# A nanobody against a Flavobacteriales sulfurtransferase

The target is a sulfurtransferase from Flavobacteriales, possibly a single domain of the full protein.

Target sequence: MKATIIDVRTVEEFKQSSVQGSLNIPVQEIVQHAEEIKNMEGPIIFCCKSGHRSGLATDYFKGLGVDCSNGGSWLDLM

The binder is a nanobody (VHH) of 118 residues, numbered sequentially rather than by an antibody convention.

Starting sequence: QVQLVESGGGLVQAGGSLRLSCAASGSVSSIFYVGWYRQAPGKERELVAAIVIGNGKTYYADSVKGRFTISRDNAKNTVYLQMNSLKPEDTAVYYCAALLRGGLDLYWGQGTQVTVSS

Computed backbone of the complex, before any changes:
């Protein structure tokens, strides 16, 4: 079974450097992807630069019953 | 590669407590996520509690909030699940899972049986 890492930083931030195998869905667009994310094989780990944006994403999807966690900074997942 | 070994399961009366341990060996410094999952007969494996190692954040399934506590002993490379106020509905095989930096594959323990009698 595999985890999914979702980096909620901007596309530009992600392109510069990111965790290998992670997906980029900027936090401003994350709600539009709700159905897709609910269907992903868990656990889902959200990350960003400092943990703030990924915390917002985590709170939203936890409210929808998704197995997800705030991984904090993407650097901590490398 | 990591190996995970669960322990602490057993038979307990409703209202009782158990403490599960997930001891990790191998590449333990690479672990950044540990989750406790459970599977009752005929049911899908479900998240119970999780801890993110770097920031210490914890997450719980609604069904166990206020009753279960996940914690970590860094010195022993062990993650615990303290289970209080146990109910027959908590009967399941409990598994720990770890996710290592640089990969997406979860590493699982063998599981430990928890049986709560009414």
């Amino acid at each position: 079974m595999k985890a999914t890492i979702i980096d909620v930083r901007t596309v530009e931030e992600f392109k510069q450097s990111s965790v290998q195998g992670s997906l980029n869905i900027p936090v401003q667009e994350i709600v539009q992807h709700a159905e897709e994310i609910k269907n992903m094989e868990g656990p889902i780990i959200f990350c960003c630069k400092s943990g703030h944006r990924s915390g917002l994403a985590t709170d939203y999807f936890k409210g929808l019953g998704v197995d997800c966690s705030n991984g904090g900074s993407w650097l901590d997942l490398m | 590669q990591v190996q995970l070994v669960e322990s602490g399961g057993g038979l307990v009366q409703a209202g009782g407590s158990l403490r599960l341990s997930c001891a990790a060996s191998g590449s333990v410094s690479s672990i950044f996520y540990v989750g406790w999952y459970r599977q009752a007969p005929g049911k899908e494996r479900e998240l119970v509690a999780a801890i993110v190692i770097g920031n210490g954040k914890t997450y719980y399934a609604d069904s166990v909030k206020g009753r279960f506590t996940i914690s970590r002993d860094n010195a022993k490379n062990t993650v615990y699940l303290q289970m209080n106020s146990l109910k027959p509905e908590d009967t399941a095989v409990y598994y720990c899972a770890a996710l290592l930096r640089g990969g997406l594959d979860l590493y699982w323990g063998q599981g430990t049986q928890v049986t709560v009698s009414s």

The site on the target includes the N-terminal Met1, Lys2 and Ala3, a hydrophobic group formed by Ile5, Pro43, Ile45 and Leu77, and a more polar stretch from Lys62 to Gly71. No affinity measurements support what follows: structures and outcomes alike are computed. Each mutant is compared with the template, meaning the best design so far.

## 1. Tyr59His and Leu104Phe

My read on Tyr59His in CDR2 with Leu104Phe in CDR3 is a predicted gain in affinity. Tyr59 lies against the target's Thr58, Lys62, Ser69 and Asn70, hydrogen bonding to the Asn70 backbone. The smaller histidine keeps the Lys62 contact and bonds to the Val66 backbone instead. Phe104 preserves the main-chain hydrogen bond to target Ala3 and the contact with Ile5, and also reaches Gly21.

The broader ring may cover that surface better, but neither substitution can be credited separately. Both enter the template.

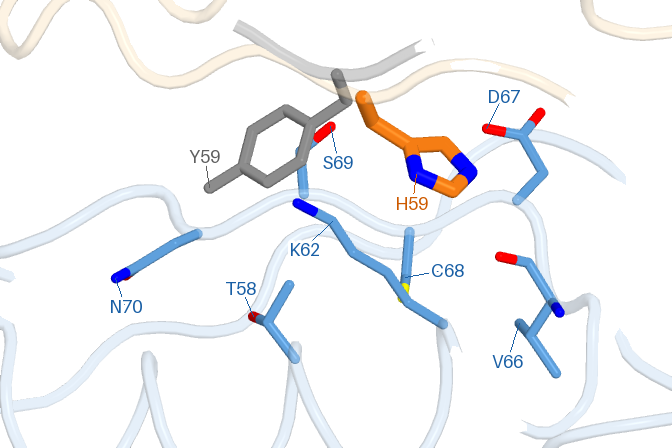
Tyr59His beside target Lys62, Val66, Ser69 and Asn70, with the old side chain gray, the new one orange and target residues blue. In every panel, a dashed line is a polar contact in that particular model; some don't hold up in repeat predictions, and the text doesn't count them.

## 2. Phe32Val and Leu106Tyr

The Phe32Val, Leu106Tyr variant is predicted to lose much of its affinity. In the template, Phe32 of CDR1 rests on the target's Ile45 and Leu77, and Leu106 of CDR3 on Met1 and Pro43. The mutant yields no reliable model of the complex. Valine may be too short or tyrosine too bulky, and the pair cannot tell us which matters.

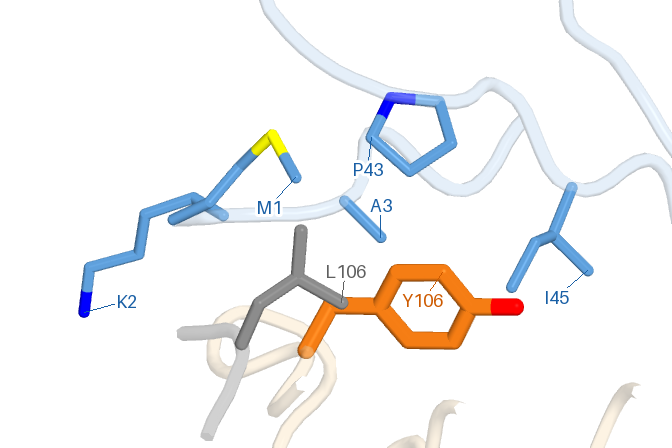
Leu106Tyr near target Met1, Lys2, Ala3, Pro43 and Ile45.

## 3. Lys57Ala

I'd call Lys57Ala, in CDR2, a predicted winner for binding the target. Both lysine and alanine only graze target Asn70, so little is given up locally. Nearby, the binder's His59 gains contact and a hydrogen bond with target Asp67, while framework Tyr37 trades its bond to Asp67 for contact with Met1. The binder's Tyr33 leaves target Ser69.

Removing a long, charged and little-used side chain may let CDR2 settle differently. Ala57 joins His59 and Phe104 in the template.

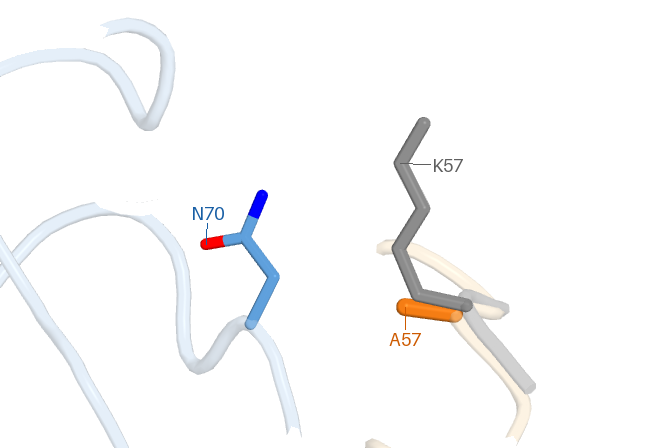
Lys57Ala beside target Asn70.

## 4. Leu99Phe

In a word, the prediction for Leu99Phe is worse, and by a wide margin. Leu99, in CDR3, sits against the target's small Ala3, and with phenylalanine the binder cannot be placed with confidence. Both side chains are hydrophobic, which suggests a problem of shape: a rigid ring may not fit where a branched chain does.

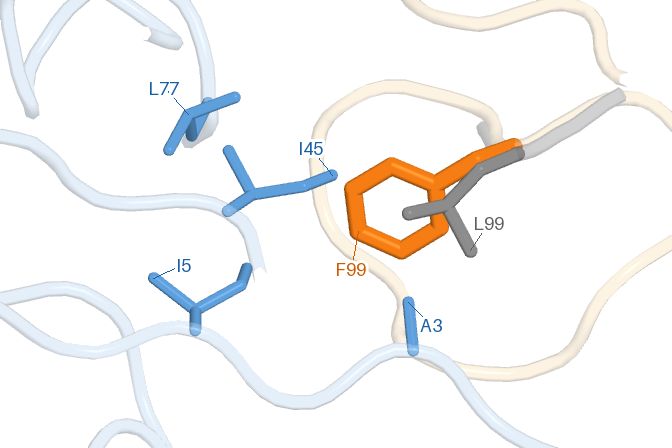
Leu99Phe among target Ala3, Ile5, Ile45 and Leu77.

## 5. Tyr33Ile and Phe104Leu

Tyr33Ile with Phe104Leu reads as a large predicted loss in affinity. The template's Tyr33, in CDR1, covers target Pro43 and Ile45, while Phe104 now spans Ile5, Gln20 and Gly21. No dependable binding geometry emerges once both rings are gone. Leucine at 104 is compatible with the starting complex, so suspicion falls more on Ile33, though this mutant does not isolate it.

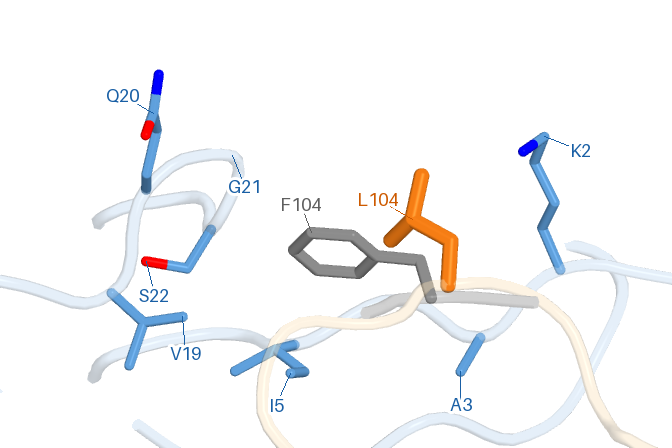
Phe104Leu, laid onto the earlier design's pose, near target Ala3, Ile5, Gln20 and Gly21.

## 6. Tyr33Leu and Phe104Gln

The binder carrying Tyr33Leu and Phe104Gln is expected to bind far more weakly, and its position on the target is unresolved. Leucine remains hydrophobic but lacks the flat face that tyrosine offers to target Pro43 and Ile45. Glutamine brings a polar amide to the position facing Ile5. Either change could be responsible.

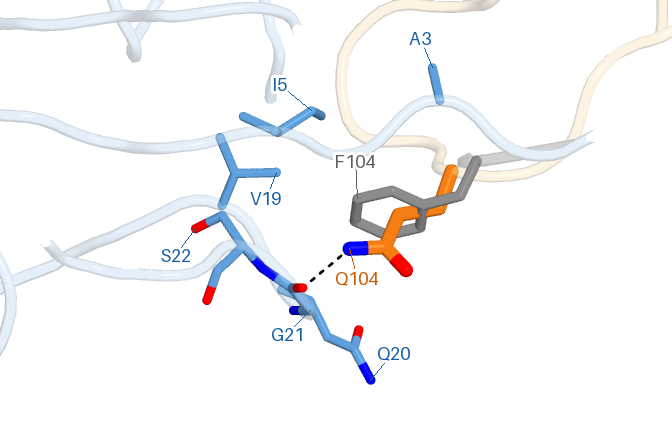
Phe104Gln near target Ala3, Ile5, Gln20 and Gly21.

## 7. His59Thr

I'd rate His59Thr as neutral for predicted binding. Histidine touches target Lys62 and Asp67 and hydrogen bonds to the latter. Threonine keeps the Lys62 contact and bonds to Lys62, Ser69 and the Cys68 backbone, while the binder's Tyr37 recovers its bond to Asp67.

One polar network appears to stand in for another, so added hydrogen bonds need not mean a better design. The template keeps His59.

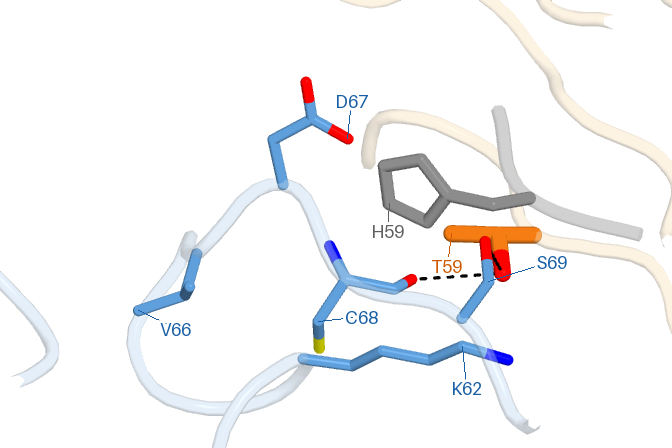
His59Thr beside target Lys62, Asp67, Cys68 and Ser69.

## 8. Asn55His

Summed up briefly, Asn55His is predicted to be much worse. Asn55, in CDR2, hydrogen bonds to the backbone of target Asn70; histidine keeps this bond and adds contact with the same residue. However, the binder's His59 loses its hold on target Asp67, and Tyr37 shifts from Met1 back to Asp67.

The larger ring may displace the loop, although a similar rearrangement is harmless with Thr59, so the contacts do not fully explain the loss.

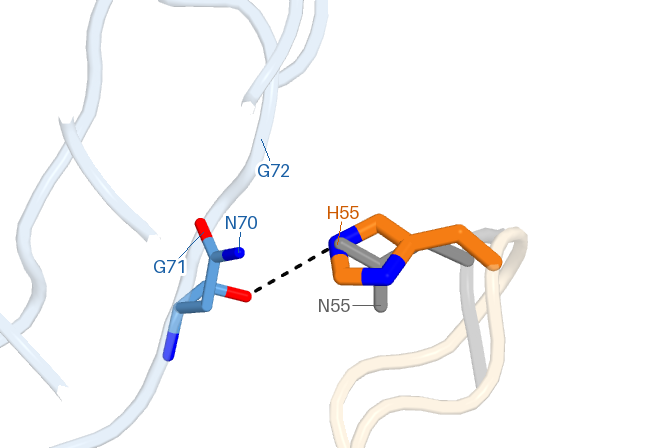
Asn55His beside target Asn70, Gly71 and Gly72.

## 9. Phe32Tyr and His59Phe

My reading of Phe32Tyr with His59Phe is a steep fall in predicted affinity. Tyr32 still meets target Leu77 but loses the Ile45 contact that phenylalanine makes. Phe59 stays against target Lys62 and Asp67, yet its side chain cannot hydrogen bond.

The pair adds a hydroxyl at a nonpolar surface and removes a polar group beside charged residues. Both are plausible costs, and their shares are unknown.

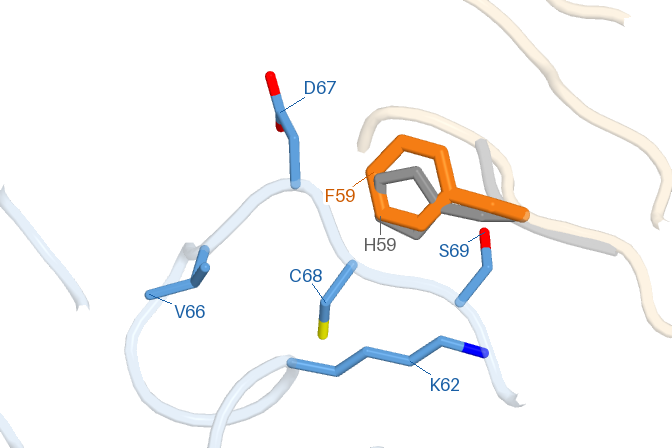
His59Phe beside target Lys62, Val66 and Asp67.

## 10. Asp105Glu

The Asp105Glu variant keeps about the same computed affinity. Asp105, in CDR3, forms a salt bridge with target Lys2. The longer glutamate touches Lys2 without that bridge, while the binder's Leu106 gains a main-chain hydrogen bond to target Met1. These changes may offset each other, or the bridge may contribute little. Asp105 stays in the template.

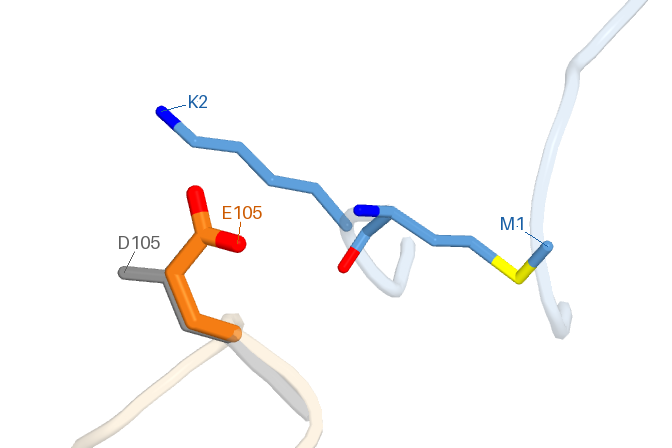
Asp105Glu beside target Met1 and Lys2.

## 11. Tyr33Gly

I'd call Tyr33Gly a heavy loser in predicted binding. Glycine removes the whole side chain that covers target Pro43 and Ile45, and no credible complex is found. As a lone substitution, it shows that position 33 matters in its own right, probably through lost packing and perhaps through a more flexible CDR1.

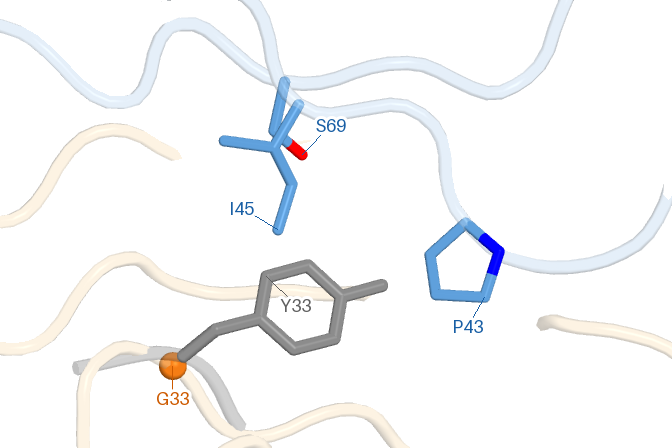
Tyr33Gly, laid onto the earlier design's pose, near target Pro43, Ile45 and Ser69.

## 12. Leu106Glu

The short verdict on Leu106Glu is a far worse prediction. Leucine lies against the nonpolar side chains of target Met1 and Pro43, whereas the glutamate mutant has no well-defined bound arrangement. A carboxylate there would probably shed water without adequate compensation, despite the target's Lys2 nearby.

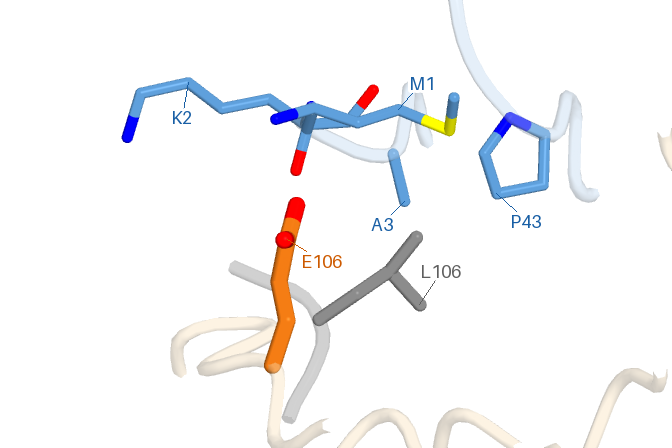
Leu106Glu, laid onto the earlier design's pose, near target Met1, Lys2, Ala3 and Pro43.

## 13. Ala50Pro

I read Ala50Pro as a major loss in modelled affinity. This CDR2 position makes only glancing contact with target Ser69 before and after. Further along, the backbone of the binder's Thr58 loses its hydrogen bond to target Lys62, and His59 loses its bond to Asp67.

Proline restricts the main chain and lacks an amide hydrogen, so it may distort the strand that supports these residues. A position can matter while scarcely meeting the target.

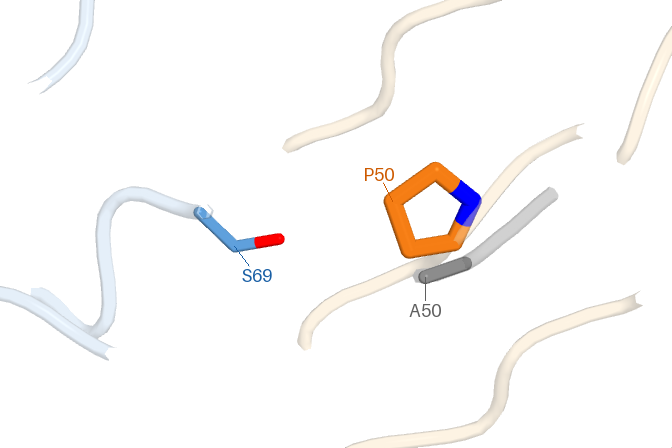
Ala50Pro beside target Ser69.

## 14. Tyr33Thr and Leu106Phe

With Tyr33Thr and Leu106Phe, the binder is predicted to lose affinity sharply, and no trustworthy complex results. Both template residues contact target Pro43, with Tyr33 also meeting Ile45 and Leu106 meeting Met1. Threonine shrinks one side of this cluster while phenylalanine enlarges the other. The added ring does not compensate, but whether it is harmful alone remains open.

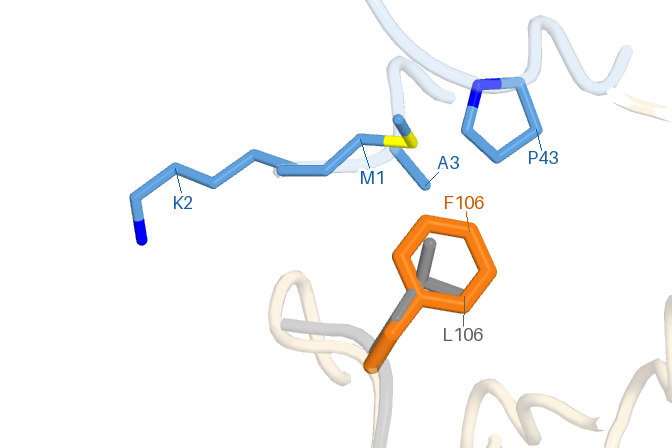
Leu106Phe, laid onto the earlier design's pose, near target Met1, Lys2, Ala3 and Pro43.

## 15. Val52Leu

I'd class Val52Leu, in CDR2, as a loser by a large margin in predicted binding. Valine sits against target Gly71, while leucine meets Ser69 instead. In CDR3, the binder's Gly102 loses its main-chain hydrogen bond to target Leu77, and Arg101 loses contact with Asp76. The longer side chain may tilt the binder enough to loosen a separate part of the interface.

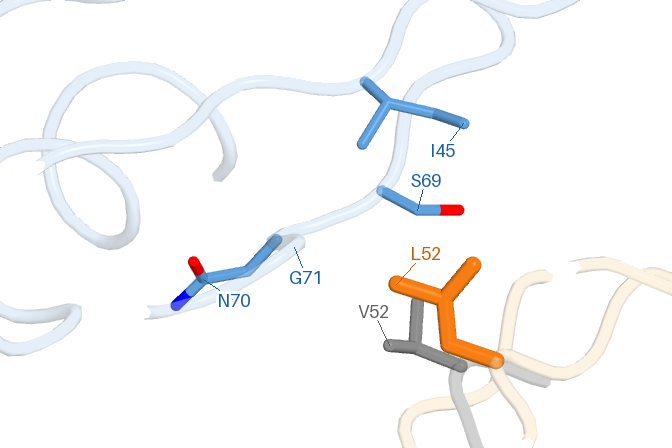
Val52Leu among target Ile45, Ser69, Asn70 and Gly71.

## 16. Phe104Glu

For Phe104Glu, the predicted outcome in brief is much worse. The phenyl ring covers target Ile5, Gln20 and Gly21, and its backbone pairs with Ala3. With glutamate, the binder finds no convincing placement. Since both leucine and phenylalanine support a modelled complex, the likely problem is putting a charge against Ile5.

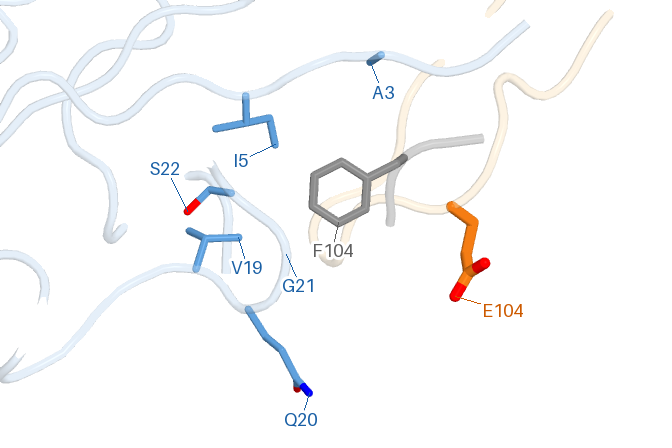
Phe104Glu, laid onto the earlier design's pose, near target Ala3, Ile5, Gln20 and Gly21.

## 17. Val52Pro

My read on Val52Pro is a severe drop in expected affinity. Valine's contact with target Gly71 gives way to a complex too uncertain to interpret. Proline is similar in size but constrains the backbone. Taken with the leucine mutant, this suggests that the position needs valine's particular shape and strand geometry, beyond simple hydrophobicity.

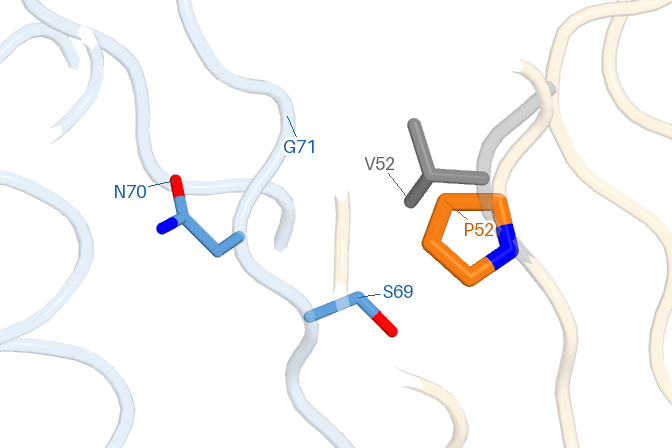
Val52Pro near target Ser69, Asn70 and Gly71.

## 18. Tyr33His

The Tyr33His variant suffers a large predicted loss of affinity, with no reliable bound structure. Histidine retains an aromatic ring, but one that is smaller and more polar than tyrosine's. It presumably covers target Pro43 and Ile45 poorly, in keeping with the other, smaller replacements tried here.

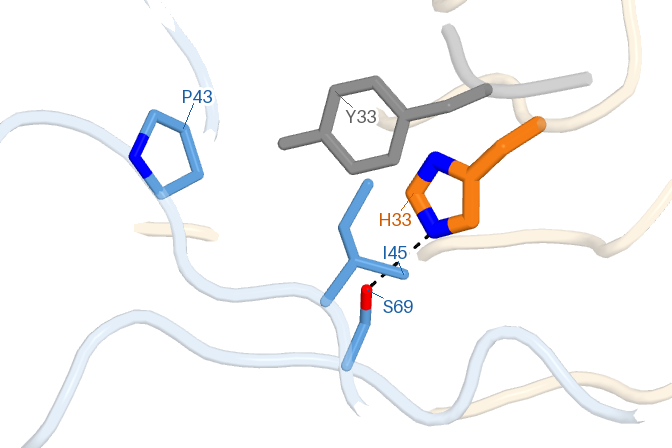
Tyr33His near target Pro43, Ile45 and Ser69.

## The resulting design and what the target favors

The best design is mutant 3, which carries Lys57Ala, Tyr59His and Leu104Phe. It is predicted to bind far better than the starting nanobody, and its interface is modelled with confidence.

Final sequence: QVQLVESGGGLVQAGGSLRLSCAASGSVSSIFYVGWYRQAPGKERELVAAIVIGNGATHYADSVKGRFTISRDNAKNTVYLQMNSLKPEDTAVYYCAALLRGGFDLYWGQGTQVTVSS

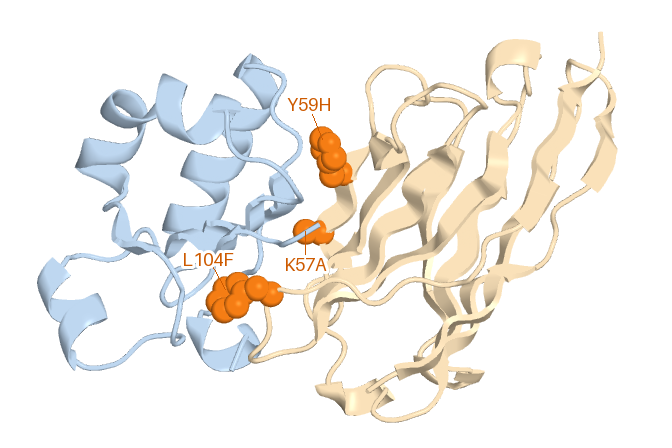
The whole final complex, with the target pale blue, the binder pale orange and side chains that differ from the start as orange spheres.

The predictions favor a closely fitted nonpolar core. On the binder, this means tyrosine at 33 over target Pro43 and Ile45, leucine at 99 against Ala3, a hydrophobic residue at 104 over Ile5, and leucine at 106 against Met1 and Pro43. Phenylalanine is the choice at 104 and at 32, which faces Ile45 and Leu77, although neither preference over other nonpolar residues is isolated. Main-chain bonds from binder Phe104 to target Ala3 and from Gly102 to Leu77 appear to secure CDR3.

Along the target's polar stretch, the predictions favor compact binder residues: Ala50, Val52, Asn55, Ala57 and a hydrogen-bonding histidine or threonine at 59. Either aspartate or glutamate serves at 105, beside target Lys2. They disfavor smaller side chains at 33, negative charge at 104 or 106, extra bulk at 52, 55 or 99, and proline at 50 or 52.